ThiS is a small bacterial sulfur-carrier protein involved in thiamine biosynthesis. The site considered here is made mostly of strands and loops, with both nonpolar and charged side chains, and the binder is an antibody Fv. All the complexes below are models, and the outcomes are predictions drawn from them, not measurements.

Target sequence: MVKIIVNGESRELEDEINIVSLMETLGYEKDVGAVAVNMTFVPSAKYEEKMIKEGDEVEILAPVCGG

Starting Fv: VH: EVQLVESGGGLVQPGGSLRLSCAASGFTLSDYQMHWVRQAPGKGLEWVAYIRANVDRTDYADSVKGRFTISADTSKNTAYLQMNSLRAEDTAVYYCARTEIKLTPDGFTLDWYWGQGTLVTVSS VL: DIQMTQSPSSLSASVGDRVTITCRASQDIDGSLAWYQQKPGKAPKLLIYSADTLQSGVPSRFSGSGSGTDFTLTISSLQPEDFATYYCQQLESLPLTFGQGTKVEIK

Computed backbone of the complex, before any changes:
Amino acid sequence: MVKIIVNGESRELEDEINIVSLMETLGYEKDVGAVAVNMTFVPSAKYEEKMIKEGDEVEILAPVCGG
Amino acid sequence: EVQLVESGGGLVQPGGSLRLSCAASGFTLSDYQMHWVRQAPGKGLEWVAYIRANVDRTDYADSVKGRFTISADTSKNTAYLQMNSLRAEDTAVYYCARTEIKLTPDGFTLDWYWGQGTLVTVSS
Amino acid sequence: DIQMTQSPSSLSASVGDRVTITCRASQDIDGSLAWYQQKPGKAPKLLIYSADTLQSGVPSRFSGSGSGTDFTLTISSLQPEDFATYYCQQLESLPLTFGQGTKVEIK
Repeated sequence: MVKIIVNGESRELEDEINIVSLMETLGYEKDVGAVAVNMTFVPSAKYEEKMIKEGDEVEILAPVCGG
Repeated sequence: EVQLVESGGGLVQPGGSLRLSCAASGFTLSDYQMHWVRQAPGKGLEWVAYIRANVDRTDYADSVKGRFTISADTSKNTAYLQMNSLRAEDTAVYYCARTEIKLTPDGFTLDWYWGQGTLVTVSS
Repeated sequence: DIQMTQSPSSLSASVGDRVTITCRASQDIDGSLAWYQQKPGKAPKLLIYSADTLQSGVPSRFSGSGSGTDFTLTISSLQPEDFATYYCQQLESLPLTFGQGTKVEIK
């Protein structure tokens, strides 16, 4: 189990996942937004390679899918 | 306007205790990461601890784990650093700080708001 | 823990000089690096975040570069008000760690 913060709220994940998978899990559209991890901007080209780990603080600005 | 005012510093003997306060105004403290950063006289900066009170998250530098406790009182909009088992190497100016990030479709900004610092001297 | 090593520890330079300060991380921090300026008796001031992004209100003579483990702060033309100690800080993971600082003195 991995505990993180997303947009100021606690979340638990089964394992470490990349930003693409995180956004899918949380119901965000990944192609039209912006992400920062631990006070650092993450370009969309790096979403697949950036892994989210225990204790990470994530800010996501993106539309919610299926809304 | 954002303002942070530290207080509670002073002279204390080794093994003693002291509680620092960081009174916040212009924002709701529990919505942000609040940090303590210290600087020994003539030395560099050392991150000490942080709290994100809305999610009950805290963490500490290894040098203070088990001796220092960061906390917040949301009704007073104030963060605290309880320092126990103080040592001479804990002598420093202690800064309270808030981080702010803004994420927009076009970019990202980061800012740190700092207090004035409060001096803690641990000496016999 | 990620250790940050700055070089040099101090330097003396004249007004108008180009000044370069380096910072090395003990492991890959991607671009998660900030630079601070601190004058005696004052809290640190954020100059650069995300390795190369200037904070609002910071003069354009300051610039940052680097990625991974090696980072550089450059002052293209040193001014009298740039007399200070400069710190790098990694923001990749807790504990957040600073370099030991570089003191810039004007001759």

Numbering runs sequentially along each chain, with no antibody numbering scheme. Binder residues are labelled VH or VL, and unlabelled residues belong to the target. Each round mutates the best design so far, the incumbent, and is compared with it.

Round 1 makes R to H at VH position 52 and L to M at VH position 103, which reduces predicted affinity. VH R52, in CDR-H2, had formed salt bridges with E57 and E59. VH L103, in CDR-H3, had nestled among A34, V35, A36, F41, E59, I60 and L61. The variant cannot be placed reliably on the target, so its contacts offer no explanation. The starting design remains the incumbent.

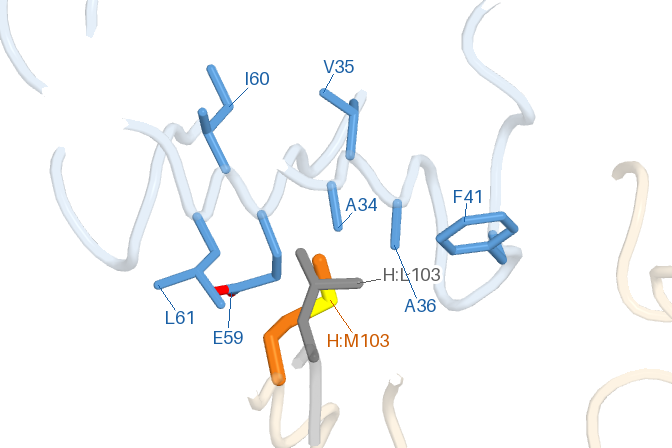
VH L103M beside target A34, V35, A36, F41 and L61, with the old side chain gray, the new one orange and target residues blue. Here and below, any dashes link polar atoms that lie close in one sampled model; the text goes by what most predictions agree on, which may be fewer bonds.

Round 2 makes Q to R at VH position 33, in CDR-H1, and the computed call is a gain. Glutamine offered E57 a hydrogen bond, whereas arginine forms salt bridges with E57 and E59 and lies against M39. A long, positive side chain plausibly suits this spot, where acidic residues adjoin a nonpolar one. The mutation is carried forward.

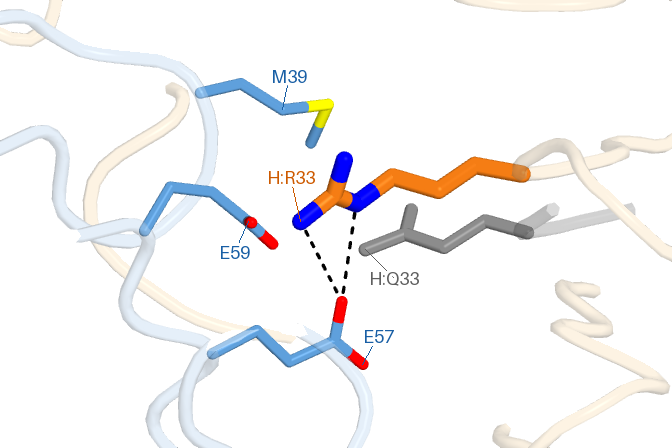
VH Q33R with target M39, E57 and E59.

Round 3 pairs P to Y at VH position 105 with L to Y at VL position 96, and the Fv is predicted to bind better. At VH 105, in CDR-H3, proline touched only L61, while tyrosine also covers V32 and G33. VL 96, in CDR-L3, rests against M39 before and after. Broader coverage by the rings may help, though neither can be credited alone. Both join the incumbent.

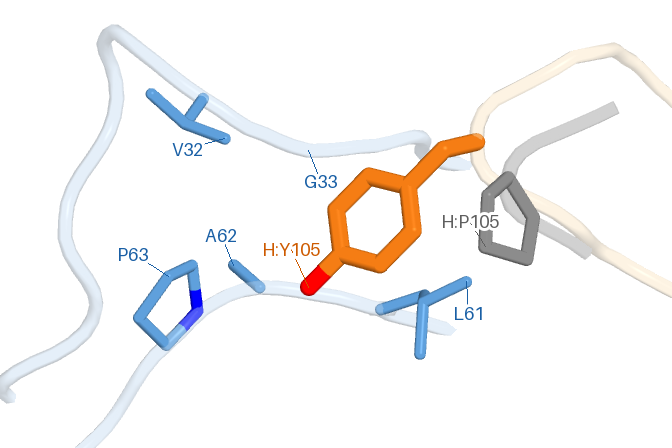
VH P105Y with target V32, G33 and L61.

Round 4 makes D to Y at VL position 30 and S to F at VL position 93, and the modelled variant seems no different as a binder. VL D30, in CDR-L1, had a salt bridge with K50 but sat near the like-charged E49. Tyrosine gives up both and leans on K50, while the phenylalanine firms up a faint contact with K53. Gains and losses may cancel, and the incumbent stays.

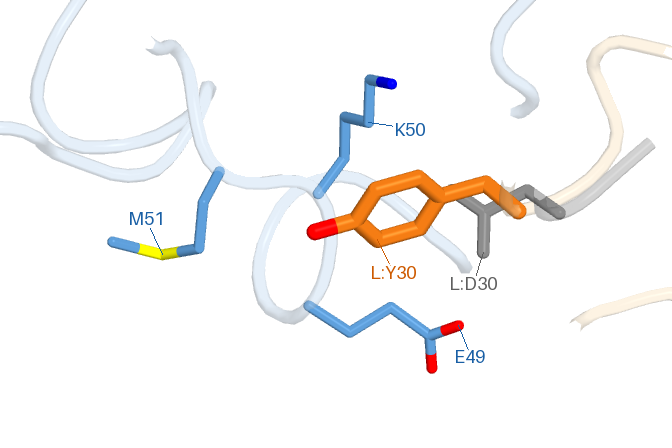
VL D30Y with target E49, K50 and M51.

Round 5, T to I at VH position 99 with E to D at VL position 92, is a large predicted loss for binding. VL E92, in CDR-L3, formed salt bridges with K50 and K53. Aspartate keeps the charge but loses those bridges, perhaps for lack of reach, and the residue's backbone hydrogen bond moves from N38 to T40. In CDR-H3, isoleucine only grazes M39, where threonine had sat snugly. Either could be responsible, and neither is kept.

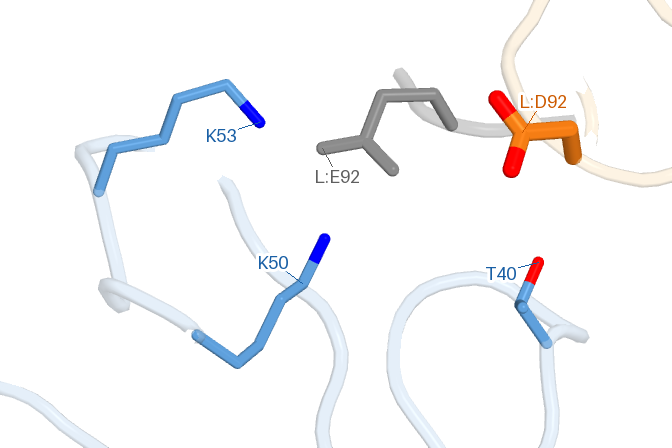
VL E92D with target T40, K50 and K53.

Round 6 makes R to Y at VH position 33 and V to W at VH position 55, sharply reducing predicted affinity. Tyrosine hydrogen-bonds to E57 but surrenders arginine's salt bridges and its contact with M39. The tryptophan, in CDR-H2, adds N7 to valine's contacts with I5 and G8, yet nearby VH R57 loses its hold on G55. The lost charge fits the lesson of round 2, although the added bulk may also hurt. Both are discarded.

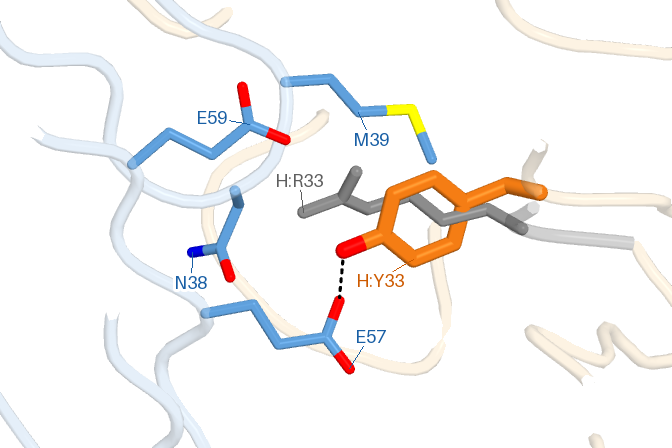
VH R33Y with target M39, E57 and E59.

Round 7 makes G to N at VL position 31 and L to R at VL position 94, and the computed call is a gain. Both original residues were only marginally in contact. The asparagine, in CDR-L1, now hydrogen-bonds to the backbone of F41. The arginine, in CDR-L3, hydrogen-bonds to the backbone of G55 and forms a salt bridge with E57. Giving these idle positions polar partners probably explains the improvement, and the pair is carried forward.

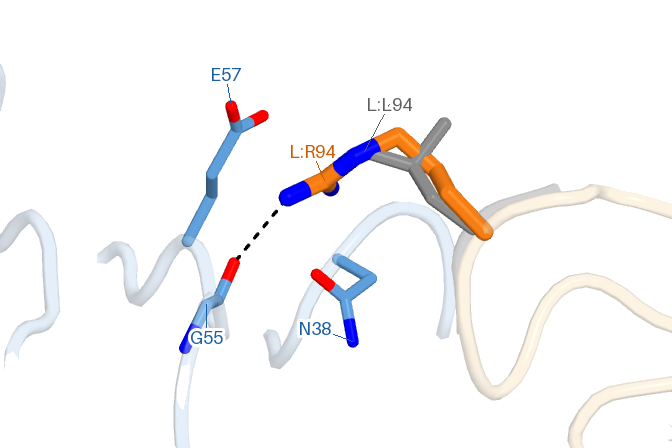
VL L94R with target N38, G55 and E57.

Round 8 combines T to S at VH position 104 with F to L at VH position 108, and the Fv is predicted to bind much worse. Both lie in CDR-H3. Serine loses threonine's faint contacts with A34 and L61. VH F108 had spanned A36, M39, T40 and F41, whereas leucine meets just A34 and F41, and VH L103 loses A34, V35 and A36. The loop seems to sit differently on the target, and the incumbent stands.

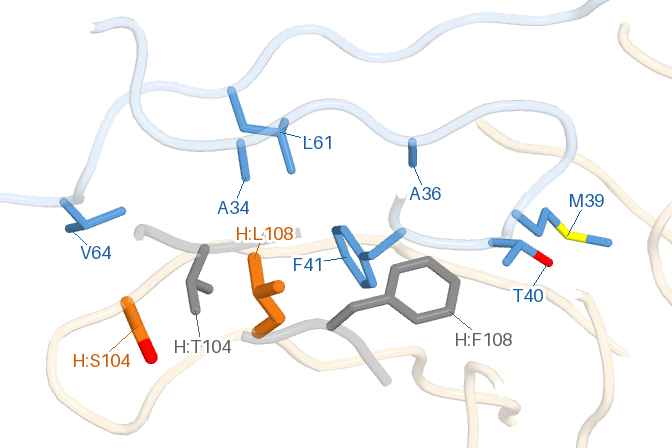
VH F108L and T104S with target A34, A36, M39, T40, F41 and L61.

Round 9 makes I to D at VH position 101, again with T to S at VH position 104, and the modelled variant appears to bind about as well. Aspartate only brushes M39 and E59, where isoleucine had rested on M39, and serine keeps threonine's faint contacts. VH R33 and VH R52 both lose their salt bridges with E59, which suggests those bridges are dispensable. Neither mutation is adopted.

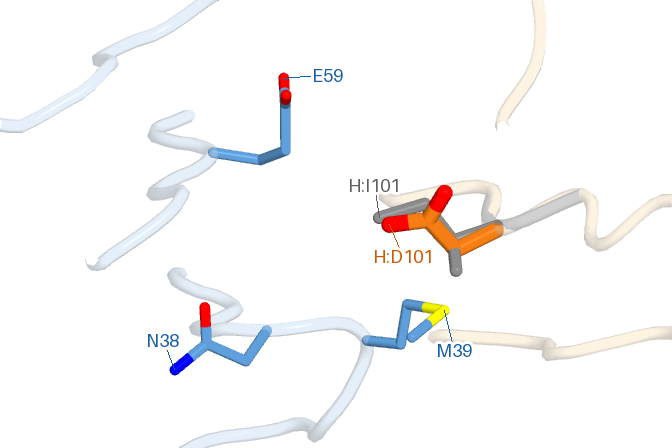
VH I101D with target N38, M39 and E59.

Round 10, Y to Q at VH position 50 with S to I at VL position 93, is a large predicted loss. VH Y50, in CDR-H2, lay against E57 and hydrogen-bonded to it, while glutamine makes no lasting contact. Nor does the isoleucine, but the serine it replaces had scarcely met K53. The missing tyrosine is thus the likelier cause, though it is not tested alone. The incumbent is unchanged.

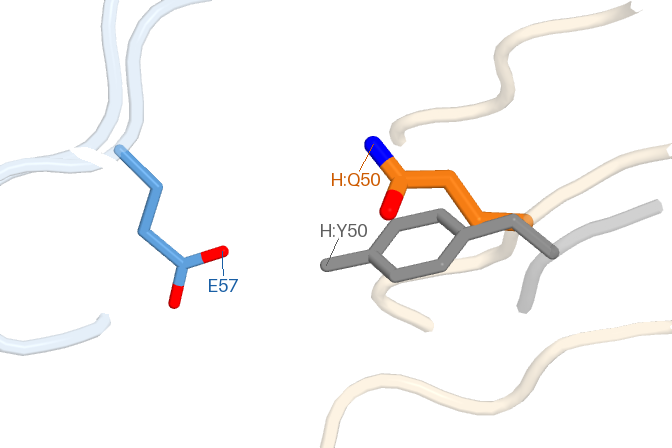
VH Y50Q with target E57.

Round 11 makes F to L at VH position 108 by itself, and this greatly reduces predicted affinity. As in round 8, leucine gives up A36, M39 and T40, and VH L103 slips off A34, V35 and A36. This mutation is therefore enough to account for that earlier loss. The broad, flat ring probably both covers the target and helps seat VH L103, so phenylalanine stays.

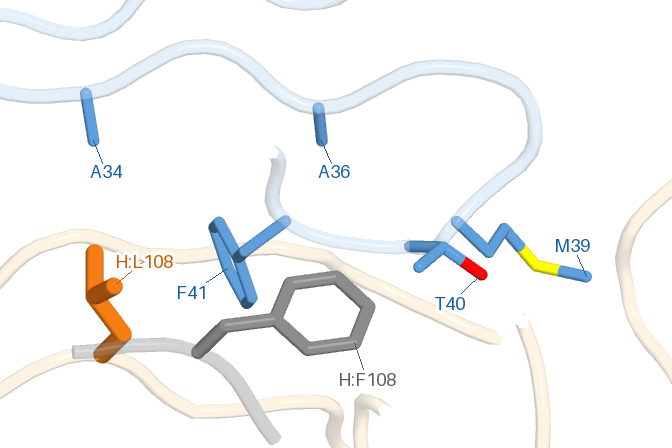
VH F108L with target A34, A36, M39, T40 and F41.

Round 12 makes R to E at VH position 33 and R to H at VL position 94, and the computed call is a heavy loss. Both arginines had formed salt bridges with E57. Now the glutamate puts a negative charge beside it, and the histidine holds neither E57 nor G55. Replacing attraction with repulsion is a likely explanation, and both arginines are retained.

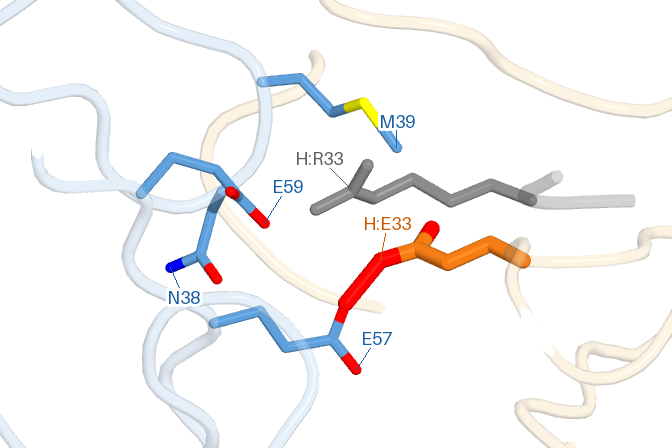
VH R33E with target M39, E57 and E59.

Round 13 makes Y to T at VH position 105 and D to P at VL position 30, and the Fv is predicted to bind much as before. Threonine loses G33 and only skims L61. Proline leaves behind both the favorable K50 and the unfavorable E49. Unless the mutations offset each other, the VH 105 ring matters less than round 3 might suggest. The incumbent holds.

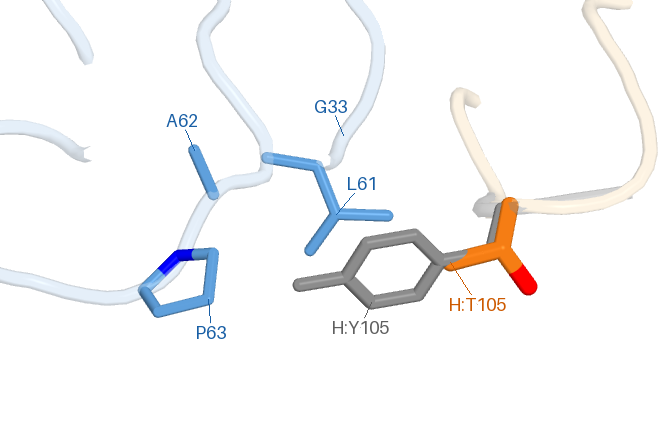
VH Y105T with target G33, L61, A62 and P63.

Round 14 makes Y to R at VH position 50 and T to V at VH position 99, and the modelled variant looks a far weaker binder. Arginine trades tyrosine's hydrogen bond and close fit with E57 for a salt bridge. Valine, like isoleucine earlier, hardly reaches M39, and VH R33 and VH H35 lose M39 too. Another positive charge near E57 does not guarantee a gain, although the loss of threonine could be to blame. Neither is kept.

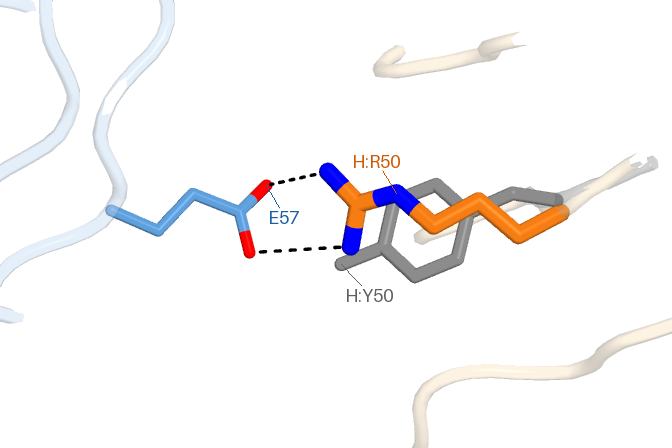
VH Y50R with target E57.

Round 15, R to V at VH position 52 with L to K at VH position 103, is a large predicted loss for binding. Valine cannot form the salt bridges with E57 and E59. Of leucine's extensive contacts, lysine retains only L61, presumably because a charged tip is costly to bury on a mostly nonpolar surface. Both are dropped.

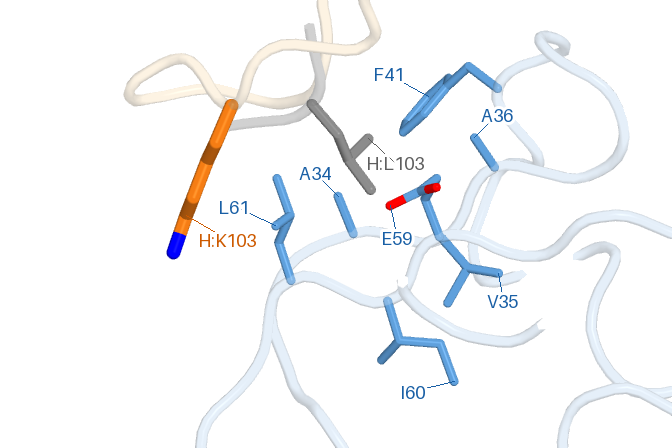
VH L103K with target A34, V35, A36, F41 and L61.

Round 16 makes R to Y at VH position 52 and S to G at VL position 32, and is neutral for predicted affinity. Tyrosine loses the salt bridges with E57 and E59, and glycine, in CDR-L1, loses serine's hydrogen bond to T40. Since VH R52 appears replaceable here, VH 103 becomes the stronger suspect in rounds 1 and 15. The incumbent stays.

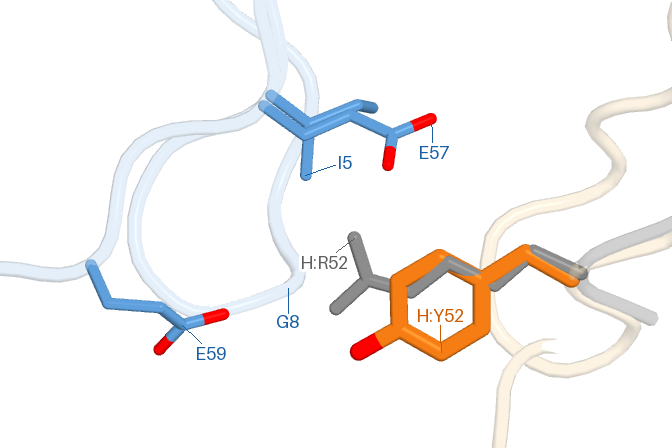
VH R52Y with target I5, G8, E57 and E59.

The best design overall is the one from round 7, predicted to bind far better than the start, with a confidently modelled interface. In VH it carries Q to R at position 33 and P to Y at position 105. In VL it carries G to N at position 31, L to R at position 94 and L to Y at position 96.

Final Fv: VH: EVQLVESGGGLVQPGGSLRLSCAASGFTLSDYRMHWVRQAPGKGLEWVAYIRANVDRTDYADSVKGRFTISADTSKNTAYLQMNSLRAEDTAVYYCARTEIKLTYDGFTLDWYWGQGTLVTVSS VL: DIQMTQSPSSLSASVGDRVTITCRASQDIDNSLAWYQQKPGKAPKLLIYSADTLQSGVPSRFSGSGSGTDFTLTISSLQPEDFATYYCQQLESRPYTFGQGTKVEIK

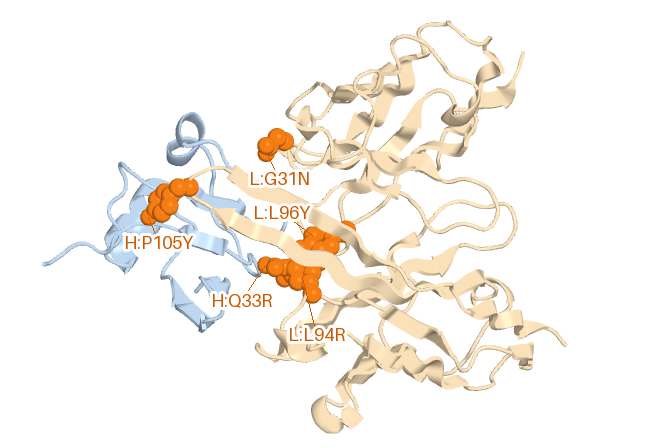
The final complex, with the target pale blue, the binder pale orange and side chains that differ from the start as orange spheres.

The predictions favor a binder that covers the nonpolar surface around A36, M39, F41 and L61 and brings positive charge to E57. The firmest evidence, from single mutations, is for phenylalanine at VH 108 and arginine at VH 33. Paired mutations also point to leucine at VH 103, tyrosine at VH 50, threonine at VH 99 against M39, and a full-length glutamate at VL 92 for K50 and K53. Arginine at VL 94 and asparagine at VL 31 are favored together, as are the tyrosines at VL 96 and VH 105.

VH 52, 101, 104 and 105 and VL 30, 32 and 93 seem more forgiving, at least of the substitutions in the neutral rounds. The models argue against shrinking VH 108 to leucine and, less directly, against a charge at VH 103, an acid at VH 33 beside E57, or a shorter side chain at VL 92.